# Fitting a minibinder to the protein component of ribonuclease P

Arginine and lysine make a surface awkward to bind. Their charged tips are comfortable in water, their flexible stems are partly greasy, and any nonpolar patch between them calls for different chemistry again. The protein component of bacterial ribonuclease P is rich in both, and it is the target here for a helical binder of 63 residues.

Target sequence: MFVSLRSPADFLAVYRTGTRSRKGGLLVIQAKRDDGIPRLGFVAGKKVGNAVQRNRAKRRMREAARRVDLPSGFDIVLVATAEVNDAAFPTLVDWLSDLLEANRMKIEGKRS

Starting binder: SLPEEMRRFLKSEELIKKLKELKKYETVEEILELFRKVAEAMFNDEEQIEESVEIVKRNLKLV

This is the structural model for those sequences.
Amino acid sequence: MFVSLRSPADFLAVYRTGTRSRKGGLLVIQAKRDDGIPRLGFVAGKKVGNAVQRNRAKRRMREAARRVDLPSGFDIVLVATAEVNDAAFPTLVDWLSDLLEANRMKIEGKRS
Amino acid sequence: SLPEEMRRFLKSEELIKKLKELKKYETVEEILELFRKVAEAMFNDEEQIEESVEIVKRNLKLV
Repeated sequence: MFVSLRSPADFLAVYRTGTRSRKGGLLVIQAKRDDGIPRLGFVAGKKVGNAVQRNRAKRRMREAARRVDLPSGFDIVLVATAEVNDAAFPTLVDWLSDLLEANRMKIEGKRS
Repeated sequence: SLPEEMRRFLKSEELIKKLKELKKYETVEEILELFRKVAEAMFNDEEQIEESVEIVKRNLKLV
């Protein structure tokens, strides 16, 4: 369960400070905040295509986010390239799942 | 054309304060690239994206 990340300022904070991982056509950036339901934003730029293709990529990423466990207390931004629209939906879900795990390991990782 | 709420944010004291802080450490080009990603999150329409970035570019000249 998640809600939309709606504030431009909150998006900017995630981009500046977030932990990020990249796989296939998907980039996942996440930043810790206090508590609560995860807030998600979806980015699809010119590399994805025209406005229709960008909206489609955002819809596909949003649906994939409904299929995975999202960490509470995070603001999360998903960023697409054109490959998001080309991937089979199960592949997109797998990318997202793997990237959330990669970010979790970075955030919870052992520091020397 | 941009929604009025977004236009007000782009000219707000909050954003101007953040732009002043960013200019201490980042180039104008770096700031605009970052803000383009924010605009891409908010809009699908290229004209709205470009208008948002142009407003920030203009504000960066003022700070």

Every structure and outcome here is computed, so each verdict is a model's forecast of binding and not a measurement. Each candidate is built on, and compared with, the best design so far, called the template. Residues belong to the binder unless marked as the target's.

## Helix 3 and its neighbours

Q: The starting template has no reliable docked position, so its residues have no known partners. What does R36Y, in helix 3, do?

A: The candidate ranks lower. Its placement is also uncertain, so no contact explains the drop.

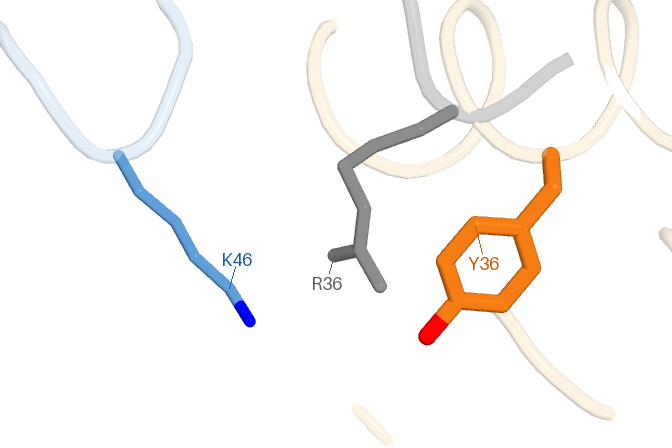
R36Y near target K46, with the old side chain gray, the new one orange and target residues blue, as in all close-ups. In every panel, a dashed line is a polar contact in that particular model; the text goes by what most predictions agree on, which may be fewer bonds.

Q: What about reversing a charge in the same helix with E40R?

A: Predicted binding is weaker, again without a settled pose. Extra positive charge may be unwelcome on so basic a target.

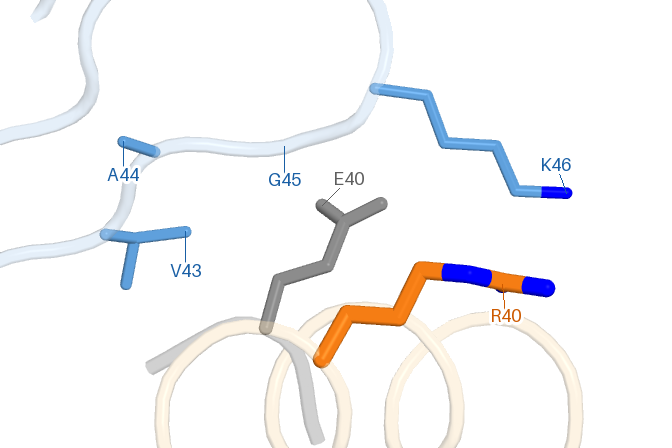
E40R with target V43, A44, G45 and K46.

Q: Suppose E40R comes with E46A, in helix 4?

A: The pair ranks lower, and docking stays uncertain. Removing two acids could reduce attraction to the target.

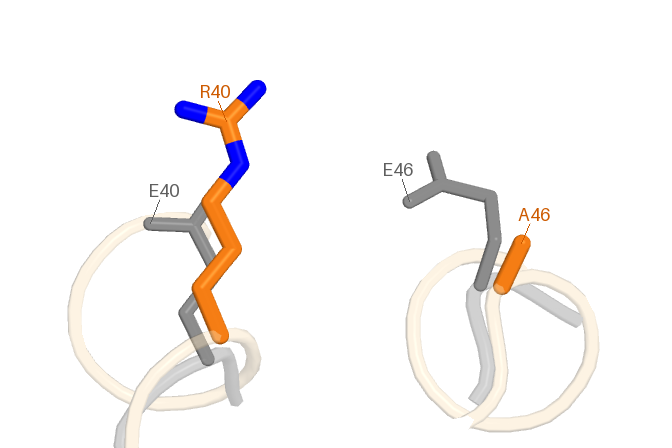
E40R and E46A, with the old binder overlaid on the new pose and no target residue near enough to draw.

Q: How does V38R, a long cation in place of a small nonpolar group in helix 3, fare?

A: It weakens predicted binding. No dependable pose emerges to show why.

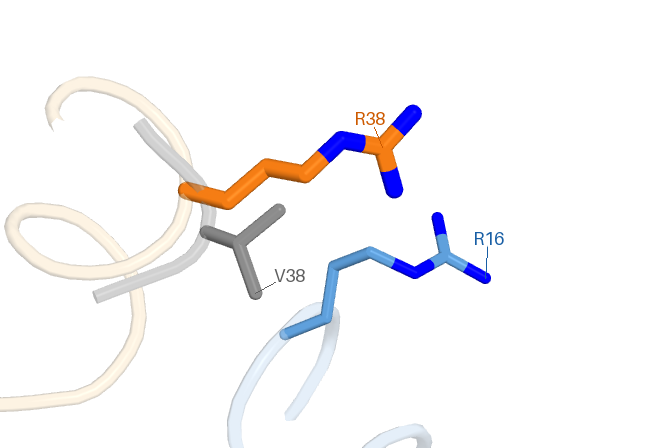
V38R and target R16, with the old binder overlaid on the new pose.

Q: And if helix 3 becomes greasier, through V38F and E40I?

A: This ranks below the template. The binder remains unplaced, and neither substitution can be singled out.

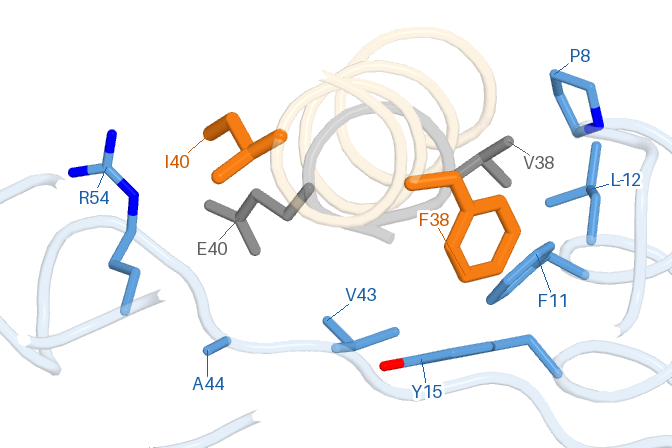
V38F and E40I with target P8, F11, L12, Y15, V43, A44 and R54.

Q: What happens when L22D puts an acid in helix 2?

A: The ranking is essentially unchanged, as is the uncertain docking. Negative charge here is not enough to locate the binder.

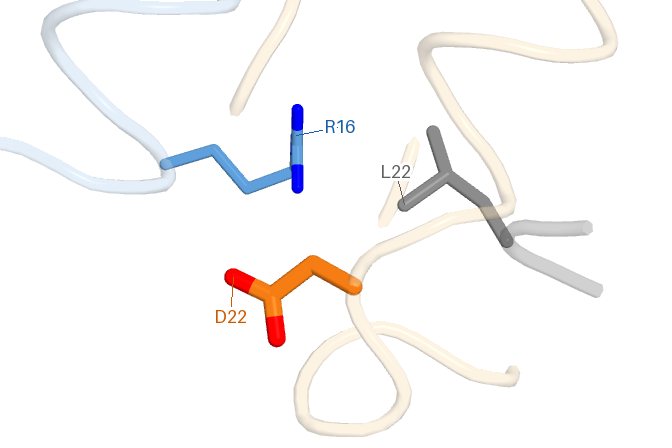
L22D and target R16, with the old binder overlaid on the new pose.

## The loop after helix 3 and the start of helix 4

Q: M42A trims the end of helix 3, while N44R and D45Q make the next loop more positive. What follows?

A: Predicted binding weakens, with no trustworthy pose. The charge shift or the lost methionine could be responsible.

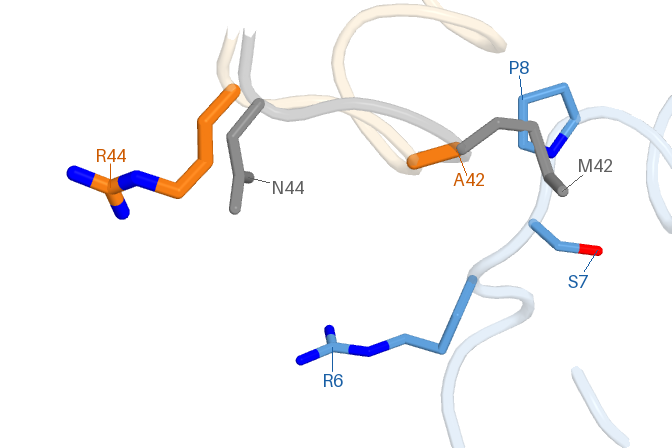
N44R and M42A near target R6, S7 and P8, with the old binder overlaid on the new pose.

Q: What does the charge reversal E46K do in helix 4?

A: It ranks lower. Placement stays unresolved, though repulsion from the basic target is plausible.

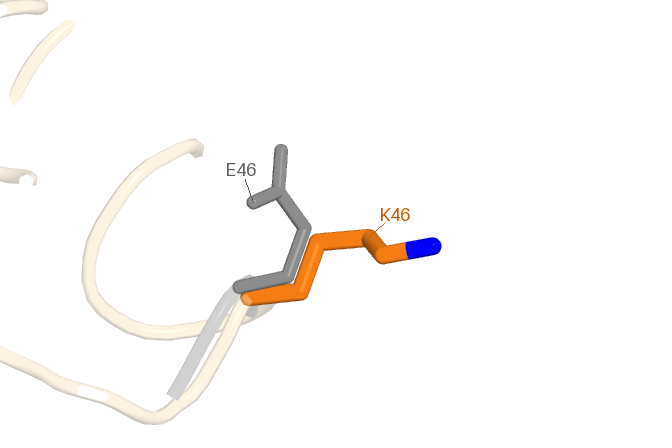
E46K, with the old binder overlaid on the new pose and no target residue near enough to draw.

Q: N44 likewise has no known partner. How does N44D, adding a charge with little change of shape, compare?

A: Predicted binding is stronger, and N44D enters the template. The binder now has a credible pose, in which D44 forms a salt bridge with target K58. That pairing may help settle its orientation.

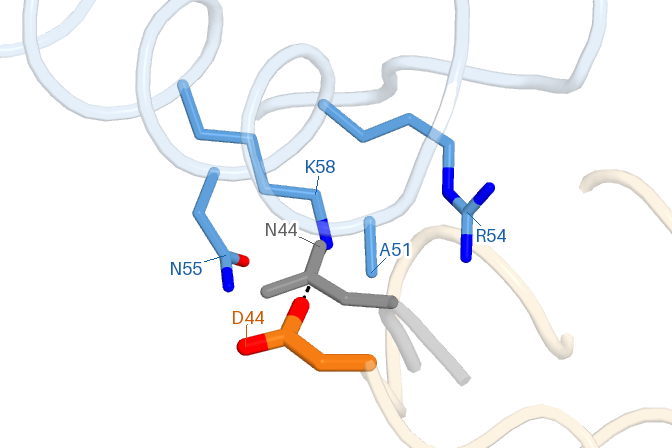
N44D with target A51, R54, N55 and K58.

## Helices 1 and 2

Q: In this template, L22 rests against target R16. What does L22V do?

A: The candidate ranks lower, and its pose becomes uncertain. Leucine's reach may matter once the binder is docked; the neutral L22D result came from a design with no defined interface to lose.

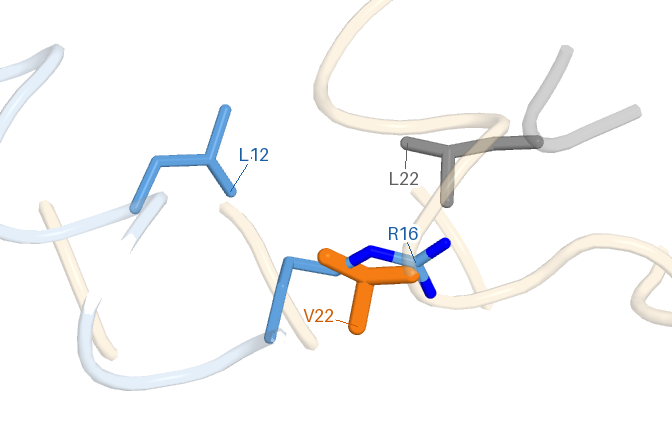
L22V with target L12 and R16, the variant overlaid on the earlier design's pose.

Q: E5, in helix 1, only grazes target R6 and P8. What comes of E5I?

A: Predicted binding is much stronger, and the substitution is kept. I5 packs against both residues, suggesting that the proline ring and arginine stem suit a nonpolar partner better than an acid.

Elsewhere, L2 meets target R6, E40 meets target G45, and D44 gains a backbone hydrogen bond with target R54. Packing is lost between F9 and target A9, L34 and target L12, and M42 and target R6.

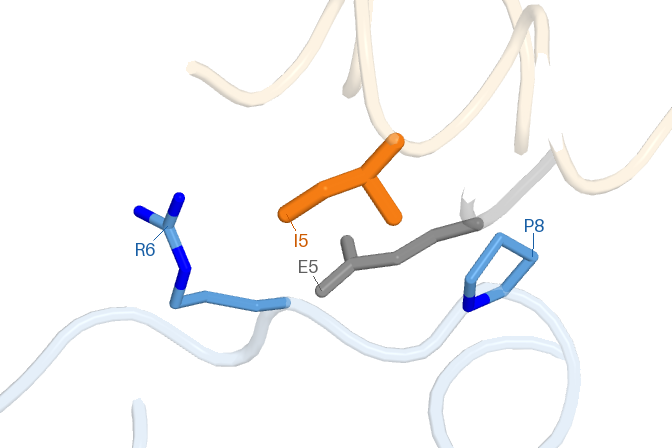
E5I with target R6 and P8.

## Helix 3, helix 4 and the C-terminus

Q: E40 lies against target G45 and makes a backbone hydrogen bond with target K58, while A41 touches target F11. How do E40I and A41H fare together?

A: They rank far lower, and the binder no longer docks reliably. Histidine may crowd the space alanine fits, or losing the acid may hurt; the pair cannot separate these.

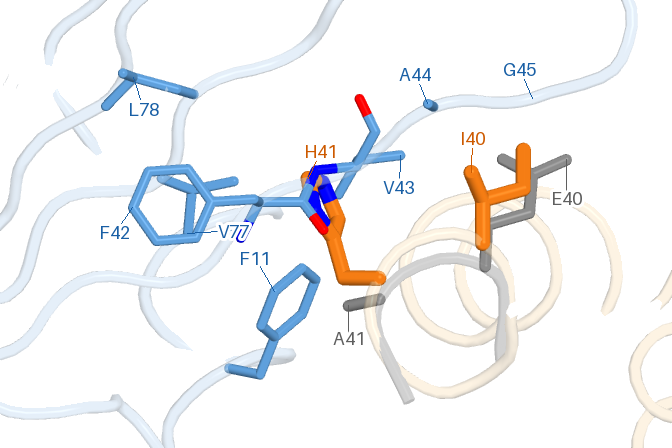
A41H and E40I with target F11, F42, V43, A44, G45, V77 and L78, the variant overlaid on the earlier design's pose.

Q: E46 makes only glancing contact with target K46 and R54. What does E46W do?

A: Predicted binding is much weaker. W46 packs against both, but I5 loses target R6, L22 loses target R16, and F43 loses its backbone hydrogen bond with target K58. The ring probably shifts the whole binder, while also removing an acid beside two cations.

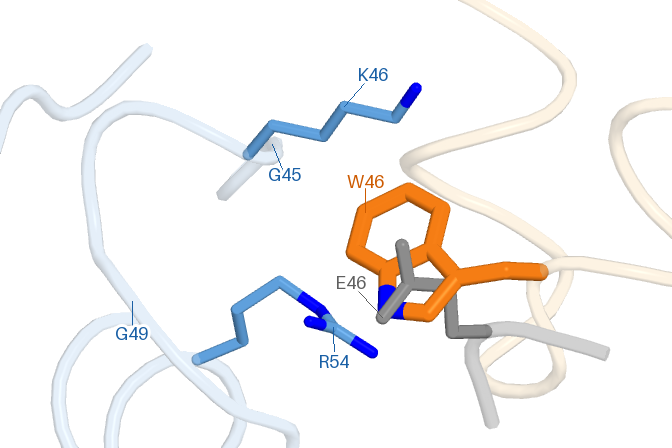
E46W with target G45, K46, G49 and R54.

Q: The terminal V63 has no lasting contact with the target. Does V63I matter?

A: The ranking holds about level, so the template stays. Isoleucine finds no steady partner either.

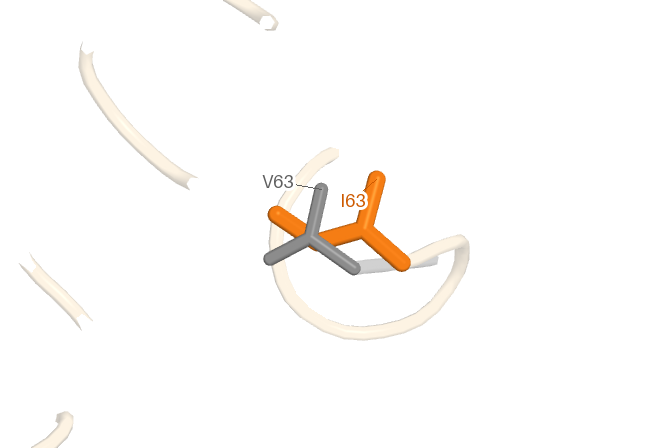
V63I, with no target residue near enough to draw.

## The surface from target L5 to R16

Q: E26, in the loop after helix 2, forms a salt bridge with target R16, and M42 touches target P8. What do E26Y and M42F bring?

A: The candidate ranks higher, and both carry forward. Y26 packs against target R16 and hydrogen bonds to it, while F42 spreads over target R6, S7, P8 and F11. L34 regains target L12, and E40 reaches target V43. Broader coverage by the rings may explain the gain, though their shares are unknown.

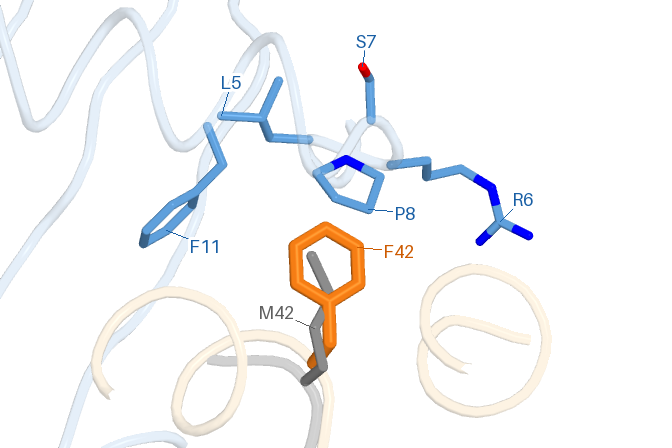
M42F with target L5, R6, S7, P8 and F11.

Q: L34, in helix 3, covers target L12, Y15 and R16. E40 contacts target V43 and G45, with a backbone hydrogen bond to target K58. What about L34G with E40Y?

A: Predicted binding is weaker. G34 only brushes target L12 and R16, while Y40 keeps the backbone bond and packs on target G45 and R54. New hydrogen bonds appear at E30 and D44, but Y26 loses its bond to target R16, and I5 and K18 lose packing. Glycine probably leaves a gap and loosens the helix, though the missing acid may also count.

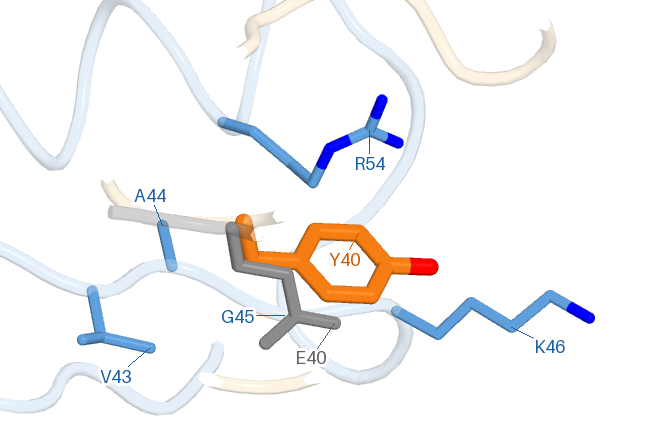
E40Y with target V43, A44, G45, K46 and R54.

Q: L2 packs on target R6, Y25 in helix 2 skims target R16, and R36 sits near the like charge of target K46. How do L2Y, Y25E and R36Y fare together?

A: They rank higher, and all three join the template. Y2 keeps the packing and hydrogen bonds to the backbone of target L5. E25 forms a salt bridge with target R16, and Y36, barely reaching target K46 and R54, removes a likely repulsion.

E40 gains a salt bridge with target R54 and V38 meets target Y15, while E50 loses its bridge to target K46, among other shifts. No single substitution earns the credit, and R36Y alone ranked lower in the starting binder.

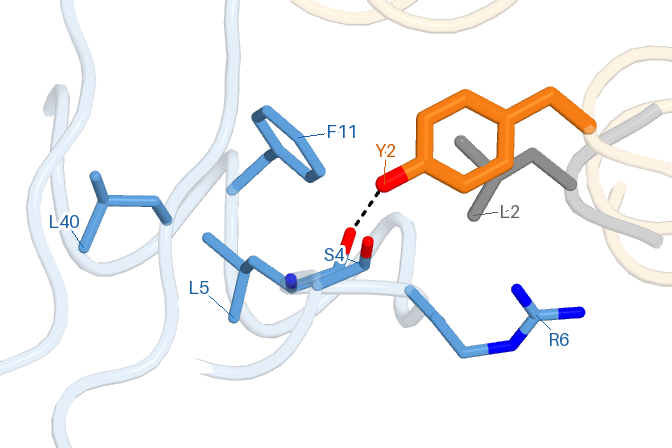
L2Y with target S4, L5, R6, F11 and L40.

## Polar contacts at positions 2, 44 and 46

Q: Y2 bonds to the backbone of target L5 and packs on target R6. E46 now packs on target K46 and forms a salt bridge with target R54. What do Y2F and E46D do?

A: The pair ranks lower. F2 packs on target S4 and R6 but lacks the hydroxyl for the hydrogen bond. The shorter D46 keeps its bridge but loses the packing. E40's bridge to target R54 and V38's contact with target Y15 also go, although E50 regains target K46. Either substitution could be responsible.

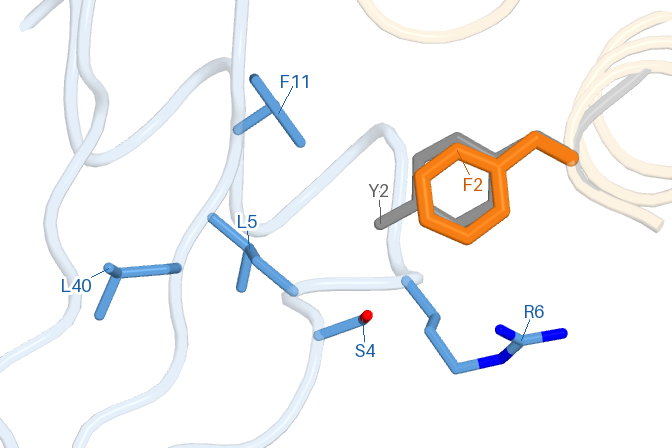
Y2F with target S4, L5, R6, F11 and L40.

Q: D44 packs on target A51 and N55, hydrogen bonds to the latter, and forms a salt bridge with target K58. What happens on reverting it with D44N?

A: Predicted binding is about the same, and D44 stays. N44 hydrogen bonds to target N55 and K58 and packs on target A51, R54 and N55. The charge that helped the starting binder seems dispensable once other contacts hold the pose.

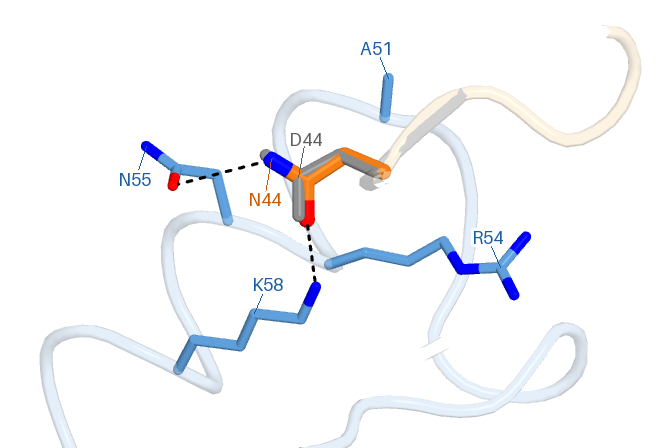
D44N with target A51, R54, N55 and K58.

## The whole interface

The best design carries L2Y, E5I, Y25E, E26Y, R36Y, M42F and N44D. It ranks far above the start, and its interface is predicted with confidence.

Final binder: SYPEIMRRFLKSEELIKKLKELKKEYTVEEILELFYKVAEAFFDDEEQIEESVEIVKRNLKLV

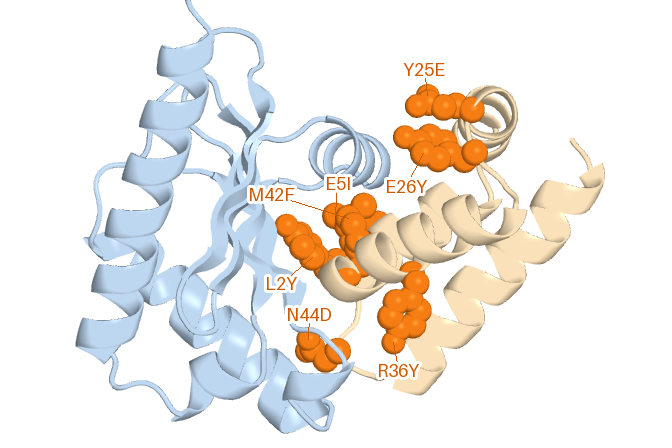
The final complex, with the target pale blue, the binder pale orange and side chains that differ from the start as orange spheres.

The predictions favor nonpolar cover over target P8, F11, L12, Y15 and the stem of R6. I5 has the clearest individual support, and L22, L34, V38, a small A41 and an aromatic F42 extend that surface. Tyrosines at positions 2 and 26 combine packing with hydrogen bonds to target L5 and R16, though both arrived alongside other substitutions.

Around this patch, the predictions favor acids that reach the target's cations: E25 for target R16, and E40 and E46 for target R54. Position 44 suits a short polar side chain near target N55 and K58, with aspartate preferred while the interface is still unsettled.

They disfavor added positive charge in helix 3 and just beyond it, a bulky ring at position 46, and shortening L22 in the docked binder. Combinations that replace E40, enlarge A41 or strip L34 also rank lower.